# Reshaping a Helical Minibinder Against a DUF3558 Domain-Containing Protein

The target is a DUF3558 domain-containing protein. The site poses a mixed chemical problem. The target's strands present aromatic residues (Y112, W114) among acids (D116, E161, E168) and small polar side chains, while nearby loops add greasy I91 and P92 next to charged K89. A binder must satisfy charge, polarity and greasy surface at once.

Target sequence: MRSLPLPLALTARLAPVAVLATAGWALSSGPDTSPAAKERTPPDTTNRSASAPATEAATKTYATAPAPCDSLADKTVTSLVPGAKAAGKEIPSTDTKVRRTCSWNALKGYDYRWLDVSFEVMATDEAAQKSYKERVADRSGGGDVPGLGDGAYSVVNLTTEDKQQTREGTVLVRAANALVMITYNGSDFESKKAPGTTEINKGAIKAAKEAVAALRDG

The starting binder is an 87-residue helical protein. Its first helix carries many basic residues toward the target's acids, and its third helix lies near N105, L107 and the I91 loop.

Starting binder sequence: MSRKERIIRRILRRQIKQHLEEFAAAVEAYRNGDYEAAFEFLFAVGGALLELLGVDEDNSSEEEKLYKLEEIFEIVEEILEELEEEQ

Predicted complex (target, then binder):
């Protein structure tokens, strides 16, 4: 339990519904005028030592997020998400220079699958590594994926709600100053079963490998 | 509740959990009367759902889109309320 009371904690978790109408900093969609605000560092600090300004100014491996809907082979999409249009749909973003996400979803018969590919470009390798570590720490039950990016983590979780199973695969990859996140999920509304762990994990990792390759080629 | 409606609600519930920021933006766009923006978000995260409901981004009339948009957002708001109460 976090230190907040339950009603206040619920309000904080649902603040995105109300705050996005005004401008939310808790959702990592920080304003352009305050790039450090997404990490709660004020932009009025011109010489933040935590970011080693000279190192940041030298190089930035990835300047912008690549087009996420072009990151996967059409065959990969149609194999992982049967019935989906291979083109996908990019989710609208308040700052596409920083974060871009493509989503594919389809219900073929009763077999529902959905796949998201997200790219996030941060100011420095250090910022990406810090975010990577924080996101991995928020999860349990997963493990490293060797040989993918500069570090990668995968986890597969099974959830059951009202006897309906869903299996959720997540792969998070850091490559220099970029993060790549894959979510690949399945649930069958006829059998109420989910696809197996191996299928979901292998599918998510396949998508992650292709997305990382697309990032490096761009 | 029909079987189709039950499937729609479960799909929406999963998508809302994964795309909370985007669904919040879509609800706000809808409340402000920016229906094109609201549909853009829904087609991104619920395209198969919208096709199941007979909504085609390119071929549905404006009136048909608005009717389905209202129906879907009523369900989305109910699900958001349910998720809040599960705390």
């Amino acid at each position: 339990m976090r230190s907040l009371p339950l009603p206040l904690a619920l309000t904080a978790r649902l603040a995105p519904v109300a705050v996005l109408a005004t401008a939310g900093w808790a959702l990592s969609s920080g304003p352009d005028t305050s790039p450090a605000a997404k990490e709660r560092t004020p932009p009025d600090t011109t010489n933040r030592s935590a970011s080693a300004p000279a190192t940041e100014a030298a190089t930035k491996t990835y300047a912008t997020a690549p087009a996420p809907c072009d990151s996967l082979a059409d065959k990969t999409v149609t194999s992982l998400v049967p019935g989906a249009k291979a083109a996908g749909k990019e989710i609208p973003s308040t700052d596409t220079k920083v974060r871009r996400t493509c989503s594919w979803n389809a219900l073929k018969g009763y077999d529902y699958r959905w796949l998201d590919v997200s790219f996030e470009v941060m100011a420095t390798d250090e910022a990406a590594q810090k975010s990577y570590k924080e996101r991995v720490a928020d999860r349990s039950g997963g493990g490293d994926v060797p040989g993918l990016g500069d570090g990668a983590y995968s986890v597969v979780n099974l959830t059951t709600e009202d006897k309906q199973q869903t299996r959720e695969g997540t792969v998070l990859v850091r490559a220099a100053n970029a993060l790549v996140m894959i979510t690949y999920n399945g649930s069958d509304f006829e059998s109420k079963k989910a696809p197996g762990t191996t299928e979901i994990n292998k599918g998510a990792i396949k998508a992650a490998k292709e997305a990382v390759a697309a990032l490096r080629d761009g | 509740m029909s079987r189709k409606e039950r499937i729609i609600r479960r799909i929406l519930r999963r998508q809302i959990k994964q795309h909370l920021e985007e669904f919040a933006a879509a609800v706000e766009a809808y409340r402000n009367g920016d229906y094109e923006a609201a549909f853009e978000f829904l087609f991104a995260v619920g395209g198969a759902l919208l096709e199941l409901l007979g909504v085609d981004e390119d071929n549905s009339s404006e009136e048909e889109k608005l009717y389905k948009l209202e129906e879907i957002f009523e369900i989305v708001e109910e699900i958001l309320e349910e998720l809040e109460e599960e705390q």

All structures and outcomes here come from a model's scoring of predicted interfaces, not from laboratory measurement. Each design was compared with the baseline, the best design up to that point.

## E28->D

This mutation shortened an acidic side chain on the binder's helix 2. It was predicted to be tolerated, with no real change, and the baseline kept E28. E28 had no steady partner on the target, and D28 only grazed the target's P7. The charge was the same and little contact was at stake, which probably explains the flat result.

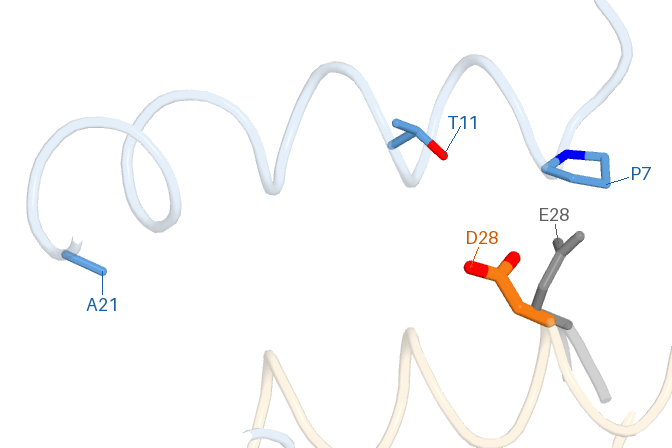
E28->D, with the old side chain in gray, the new one in orange and target residues P7, T11 and A21 in blue. Throughout, dashed lines are the polar contacts of just the one model drawn; the discussion ignores those that don't recur across predictions.

## I11->F, Q18->V and A24->Y

Two mutations fell on the binder's helix 1 and one on helix 2. Together they were computed to be unfavorable, and none was kept. F11 still packed against the target's Y112 and F189, and Y24 gained the target's V17. Q18, however, had hydrogen-bonded to the target's W114 and T183, and V18 held no steady contact. Valine's side chain cannot hydrogen-bond, a likely part of the loss, though the three changes were not separated and the pose shifted.

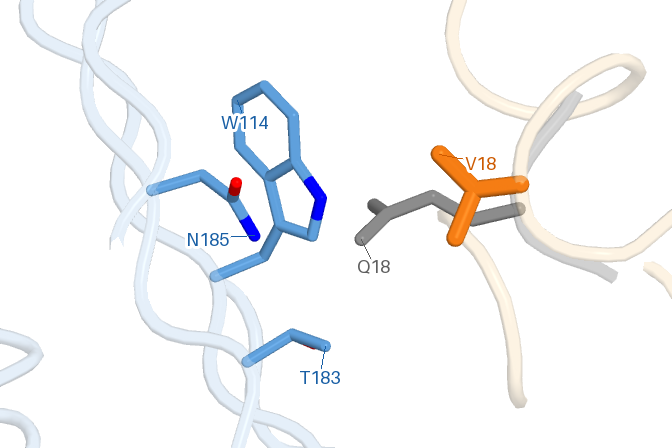
Q18->V, with target residues W114, T183 and N185.

## Q18->R

The same helix 1 position next received a positive charge. The swap was predicted to be tolerated, about level with the baseline, which kept Q18. R18 formed a salt bridge with the target's E168 but gave up the contacts with W114 and T183. Meanwhile the binder's R14 lost its own salt bridge with E168, and R13 lost the one with E161. One charge pair may simply have replaced another.

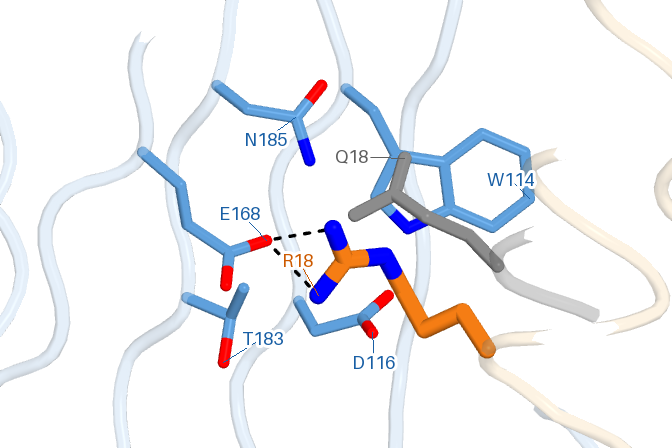
Q18->R, with target residues W114, D116, E168, T183 and N185.

## R14->Q and Q18->Y

Here two helix 1 residues changed together. The pair was predicted to be advantageous, and both mutations entered the baseline. Q14 gave up R14's salt bridge with the target's E168 but still packed on W114 and hydrogen-bonded to T166. Y18 packed on W114 and E168 and also hydrogen-bonded to E168. An aromatic side chain with a hydroxyl plausibly suits this mix of ring and polar groups, but the pair's gain cannot be divided.

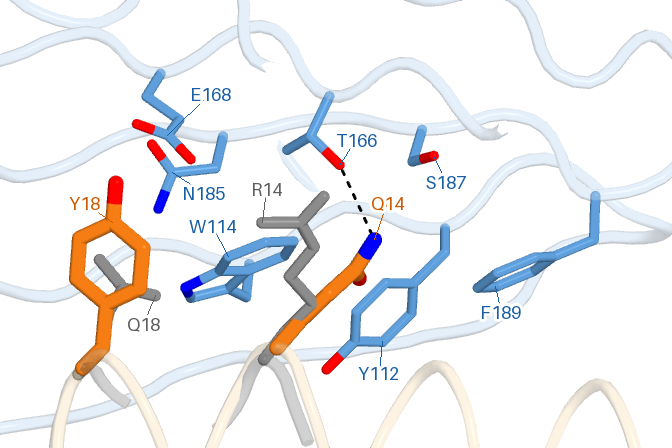
R14->Q and Q18->Y, with target residues Y112, W114, T166, E168, N185, S187 and F189.

## K17->D, R31->Q and A48->P

These mutations touched the binder's helices 1, 2 and 3. The combination was computed to be strongly unfavorable, and the baseline stayed as it was. D17 lost K17's salt bridge with the target's E161, and Q31 lost R31's packing on L6. P48 kept packing on N105 but lost A48's backbone hydrogen bond there, along with contacts to A106, L107 and Y112. Proline has no backbone N–H, which may have hurt, though the blame cannot be assigned to one change.

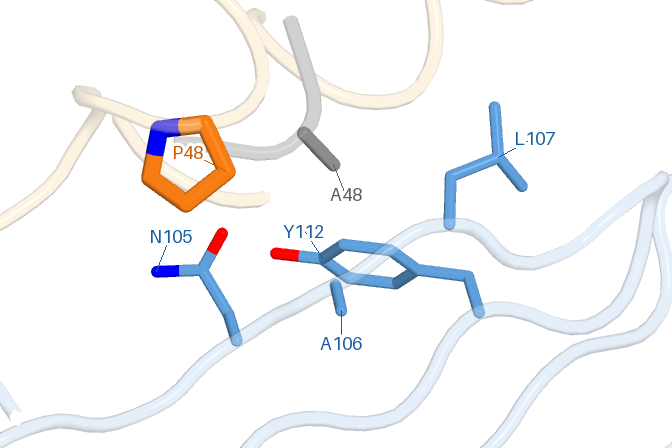
A48->P, with target residues N105, A106, L107 and Y112.

## E21->T and F41->I

One mutation lay on the binder's helix 2, the other on helix 3. The pair was predicted to be damaging and was dropped. Neither E21 nor T21 held a steady target contact, and I41 still packed on the target's P92, as F41 had. In the shifted pose, Y18 lost its hydrogen bond to E168 and A48 its packing on Y112. Isoleucine lacks phenylalanine's aromatic ring, which may matter, but the contacts do not settle it.

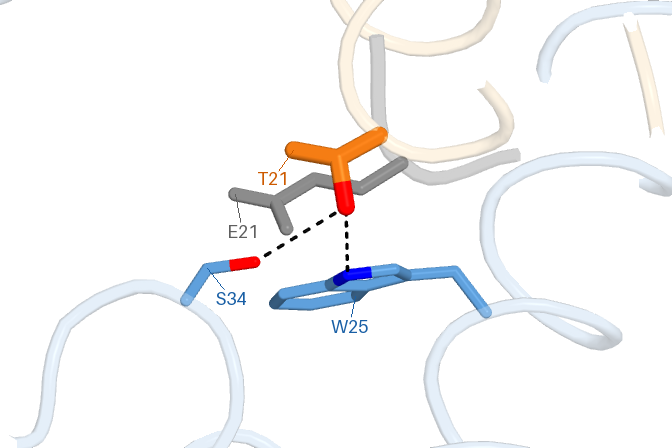
E21->T, with the old binder laid onto the new pose and target residues W25 and S34.

## A48->N and E57->Y

This design returned to the helix 3 alanine and also changed a binder loop residue. It was computed to be highly unfavorable, so A48 and E57 remained. N48's side chain hydrogen-bonded to the backbone of the target's L107, but A48's backbone bond to N105 and its packing on L107 and Y112 disappeared. Y57 lost E57's salt bridge with K89. Asparagine is larger and more polar than alanine, perhaps a poor match here, though the two changes came together.

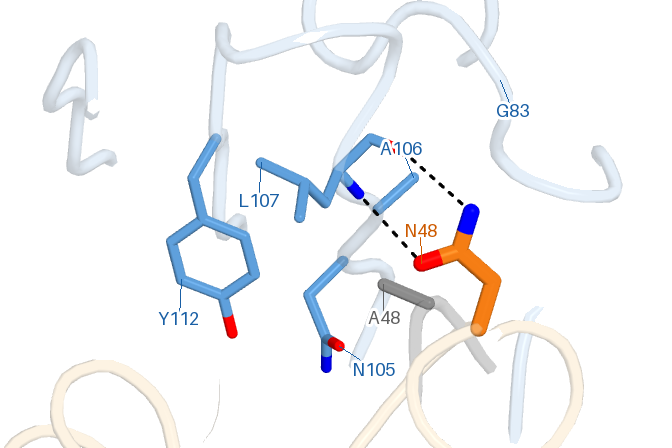
A48->N, with target residues G83, N105, A106, L107 and Y112.

## E21->I

This single mutation replaced an acid on helix 2 with a greasy residue. It was predicted to be advantageous, and I21 joined the baseline. E21 had no steady contact, whereas I21 packed on the target's L20. Greasy against greasy is a sensible match and may account for the gain. The pose also shifted, and the binder's R13 lost its salt bridge with E161, so the picture was not purely one of added contacts.

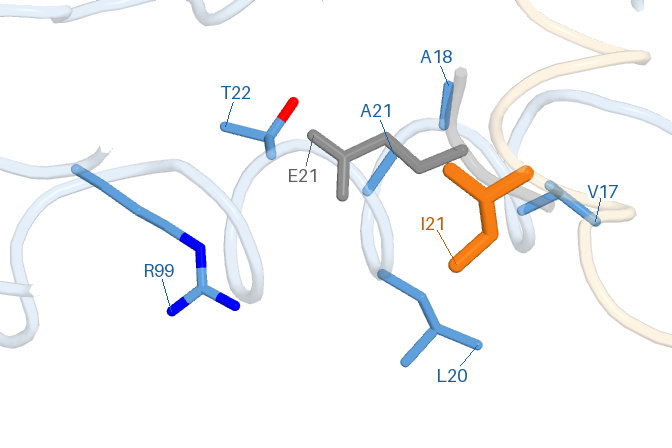
E21->I, with target residues V17, A18, L20, A21, T22 and R99.

## R31->K and A44->I

A conservative swap on helix 2 accompanied a larger side chain on helix 3. Together they were predicted to be severely damaging, and neither was carried forward. K31 merely brushed the target's R2. I44 kept A44's packing on I91 and added P92, yet the pose moved and Y18 lost a hydrogen bond to N185. The extra bulk of isoleucine may have disturbed the fit, although this design does not isolate it.

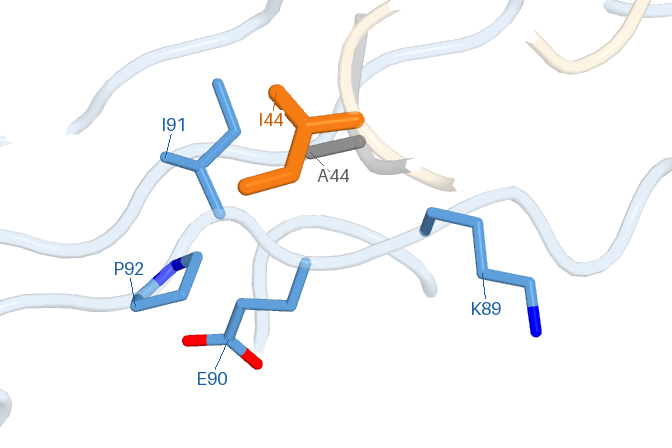
A44->I, with target residues K89, E90, I91 and P92.

## H19->R, L20->P and E40->D

Three mutations spanned a binder loop and the helices that follow it. As a set they were computed to be favorable, and all three were kept. H19 had only grazed the target's W114 and D116, while R19 made a salt bridge with D116. Neither L20 nor P20 held a steady contact, and D40 touched P92 more lightly than E40 had. R13 also regained its salt bridge with E161. The new pairing of opposite charges is the clearest candidate reason, but the set was not taken apart.

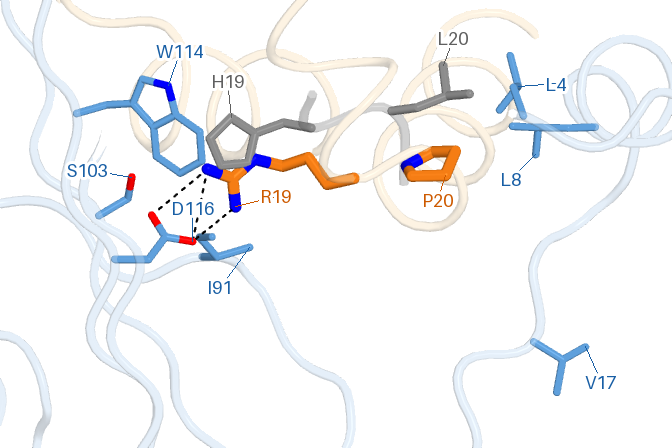
H19->R and L20->P, with target residues L4, L8, V17, I91, S103, W114 and D116.

## L52->Y

This lone helix 3 mutation exchanged a greasy side chain for an aromatic one. It was predicted to be advantageous, and Y52 entered the baseline. Both L52 and Y52 packed on the target's L107, so the partner did not change. Tyrosine's larger side chain may cover L107 better, but the listed contacts alone do not prove it, and the pose shifted slightly or otherwise in ways they do not capture.

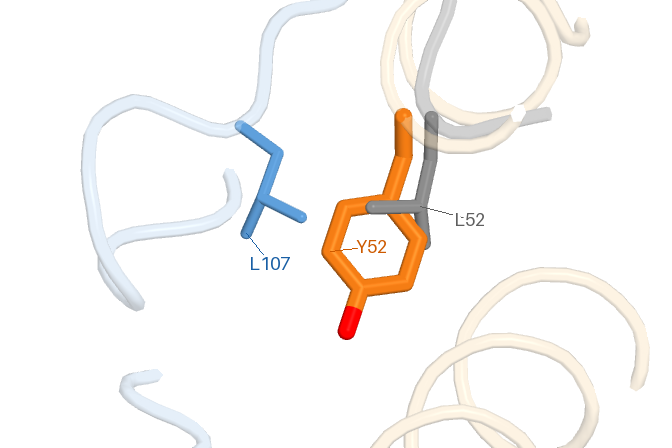
L52->Y, with target residue L107.

## G46->S

Here a helix 3 glycine gained a small polar side chain. The mutation was computed to be unfavorable, and G46 stayed. Both residues only grazed the target's N105, so the local contact explains nothing. The losses lay elsewhere in a shifted pose: R10's hydrogen bond to Q164, Q14's to W114, and F41's packing on I91. Even a small added side chain may have upset the helix's fit.

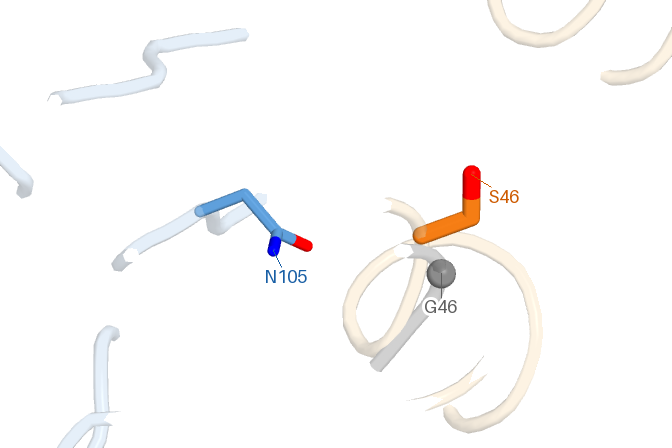
G46->S, with target residue N105.

## F41->V

This mutation trimmed the helix 3 phenylalanine on its own. It was predicted to be severely damaging, and F41 was retained. F41 had packed on the target's I91, while V41 packed on P92 instead. R10 lost its hydrogen bond to Q164, and Q14 lost its contacts with Y112 and W114. Valine is smaller and not aromatic, so it probably fills this greasy spot less well.

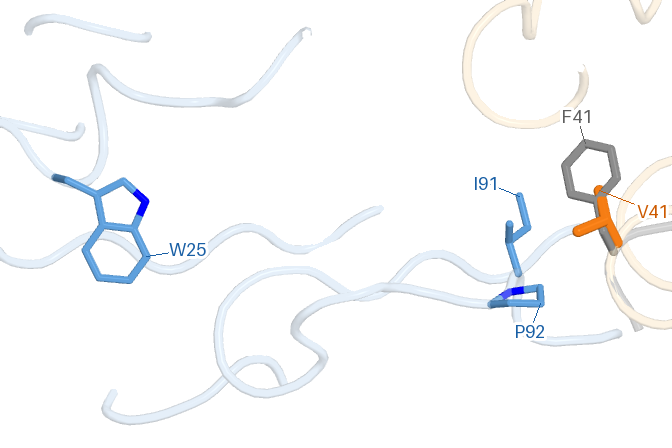
F41->V, with target residues W25, I91 and P92.

## R10->F, I21->E and L69->G

One mutation fell on each of helices 1, 2 and 4. The trio was predicted to be tolerated, with no clear gain, so the baseline did not change. F10 packed on the target's E161, Q164, S187 and F189 but lost R10's salt bridge with D162. E21 lost I21's packing on P16 and V17, and position 69 had no steady contact either way. The binder's R6 formed a new salt bridge with D162, which may have offset the lost charge pair.

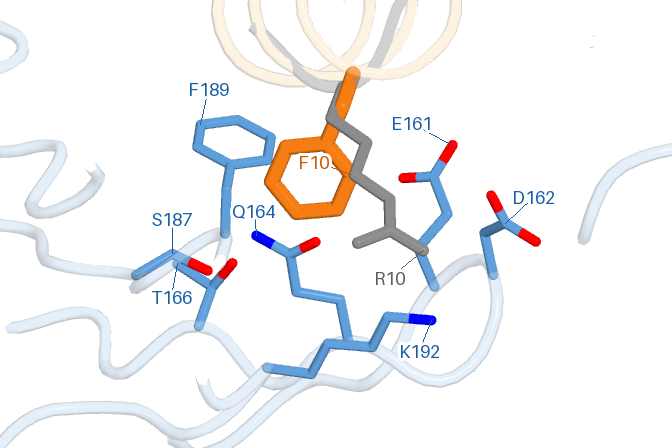
R10->F, with target residues E161, D162, Q164, T166, S187, F189 and K192.

## R6->K and I21->E

A like-for-like basic swap on helix 1 was paired with the return of E21. The result was computed to be neutral, and the baseline kept R6 and I21. Neither R6 nor K6 had a steady partner. E21 packed on the target's L10 rather than on P16 and V17, and this replacement contact may explain why little was lost.

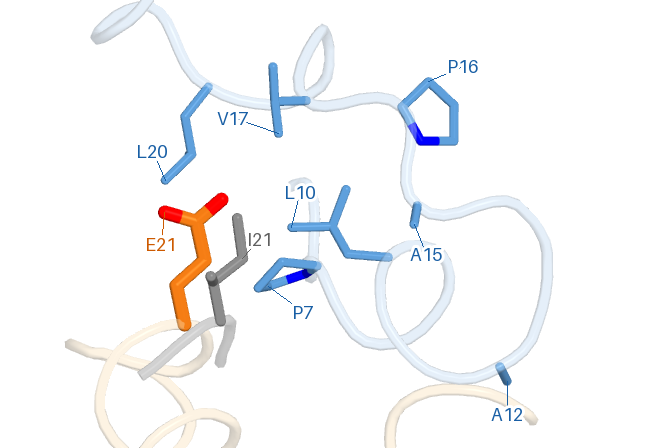
I21->E, with target residues P7, L10, A12, A15, P16, V17 and L20.

## I21->E and G46->S

The last design combined two mutations already seen in other settings. It was predicted to be tolerated, roughly equal to the baseline, and neither was adopted. E21 packed on the target's T11 instead of P16 and V17, and S46 again only grazed N105. V45's backbone hydrogen bond to N105 and A48's packing on Y112 were lost. The contacts do not explain why S46 cost less here than it did alone.

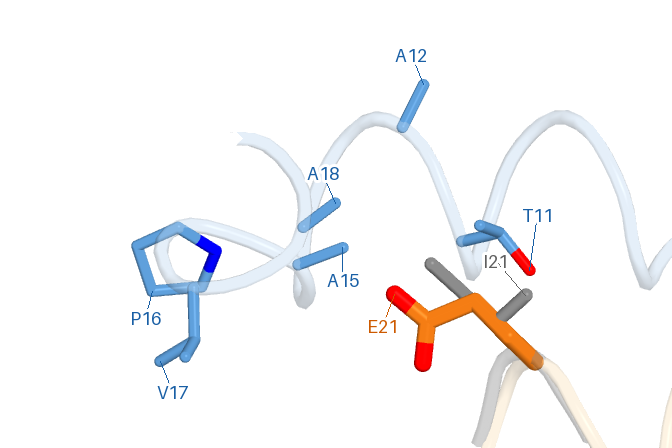
I21->E, with target residues T11, A12, A15, P16, V17 and A18.

## The best design

The overall best was the baseline set by L52->Y. It carried R14->Q, Q18->Y, H19->R, L20->P, E21->I, E40->D and L52->Y, and was predicted to bind far better than the starting binder.

Final binder sequence: MSRKERIIRRILRQQIKYRPIEFAAAVEAYRNGDYEAAFDFLFAVGGALLEYLGVDEDNSSEEEKLYKLEEIFEIVEEILEELEEEQ

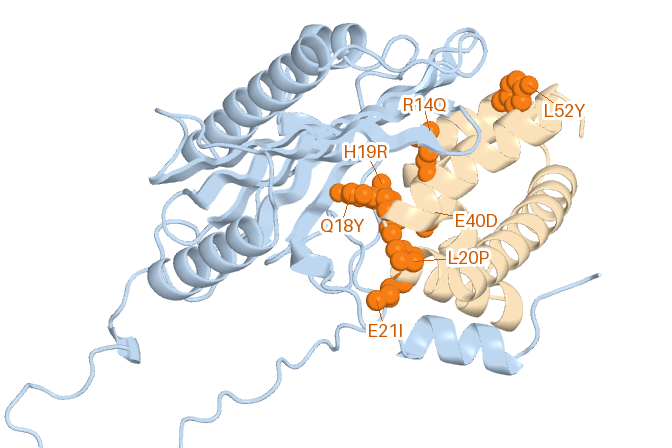
The whole final complex, with the target in pale blue, the binder in pale orange and the side chains that differ from the start as orange spheres.

## What this target wants from a binder

The predictions favored a first helix that mixes charge with polar and aromatic contacts. Basic R13 and K17 faced the target's E161, and the one design that reversed the charge at 17 fared far worse, though alongside other changes. At 18, tyrosine did best, in company with Q14; arginine was merely tolerated, and valine appeared in a losing set. R19 offered D116 an opposite charge. R10 paired with D162, yet phenylalanine there was tolerated in a combined design.

On helix 3, the predictions favored a large aromatic at 41 near I91 and P92, since valine alone was costly and isoleucine lost in a pair. They also favored tyrosine at 52 against L107. Positions 44 and 48 appeared to want small alanine, and the backbone near N105 seemed best left undisturbed, but every alternative at 44 and 48 was tried with other changes. Serine at 46 was harmful alone and tolerated beside E21.

Position 21 deserves the most caution. Isoleucine helped when introduced, yet restoring glutamate in later combinations cost little, so a greasy residue there looks useful rather than essential. What to avoid, on these predictions, is shrinking F41, crowding the small helix 3 positions, or placing negative charge opposite the target's acids.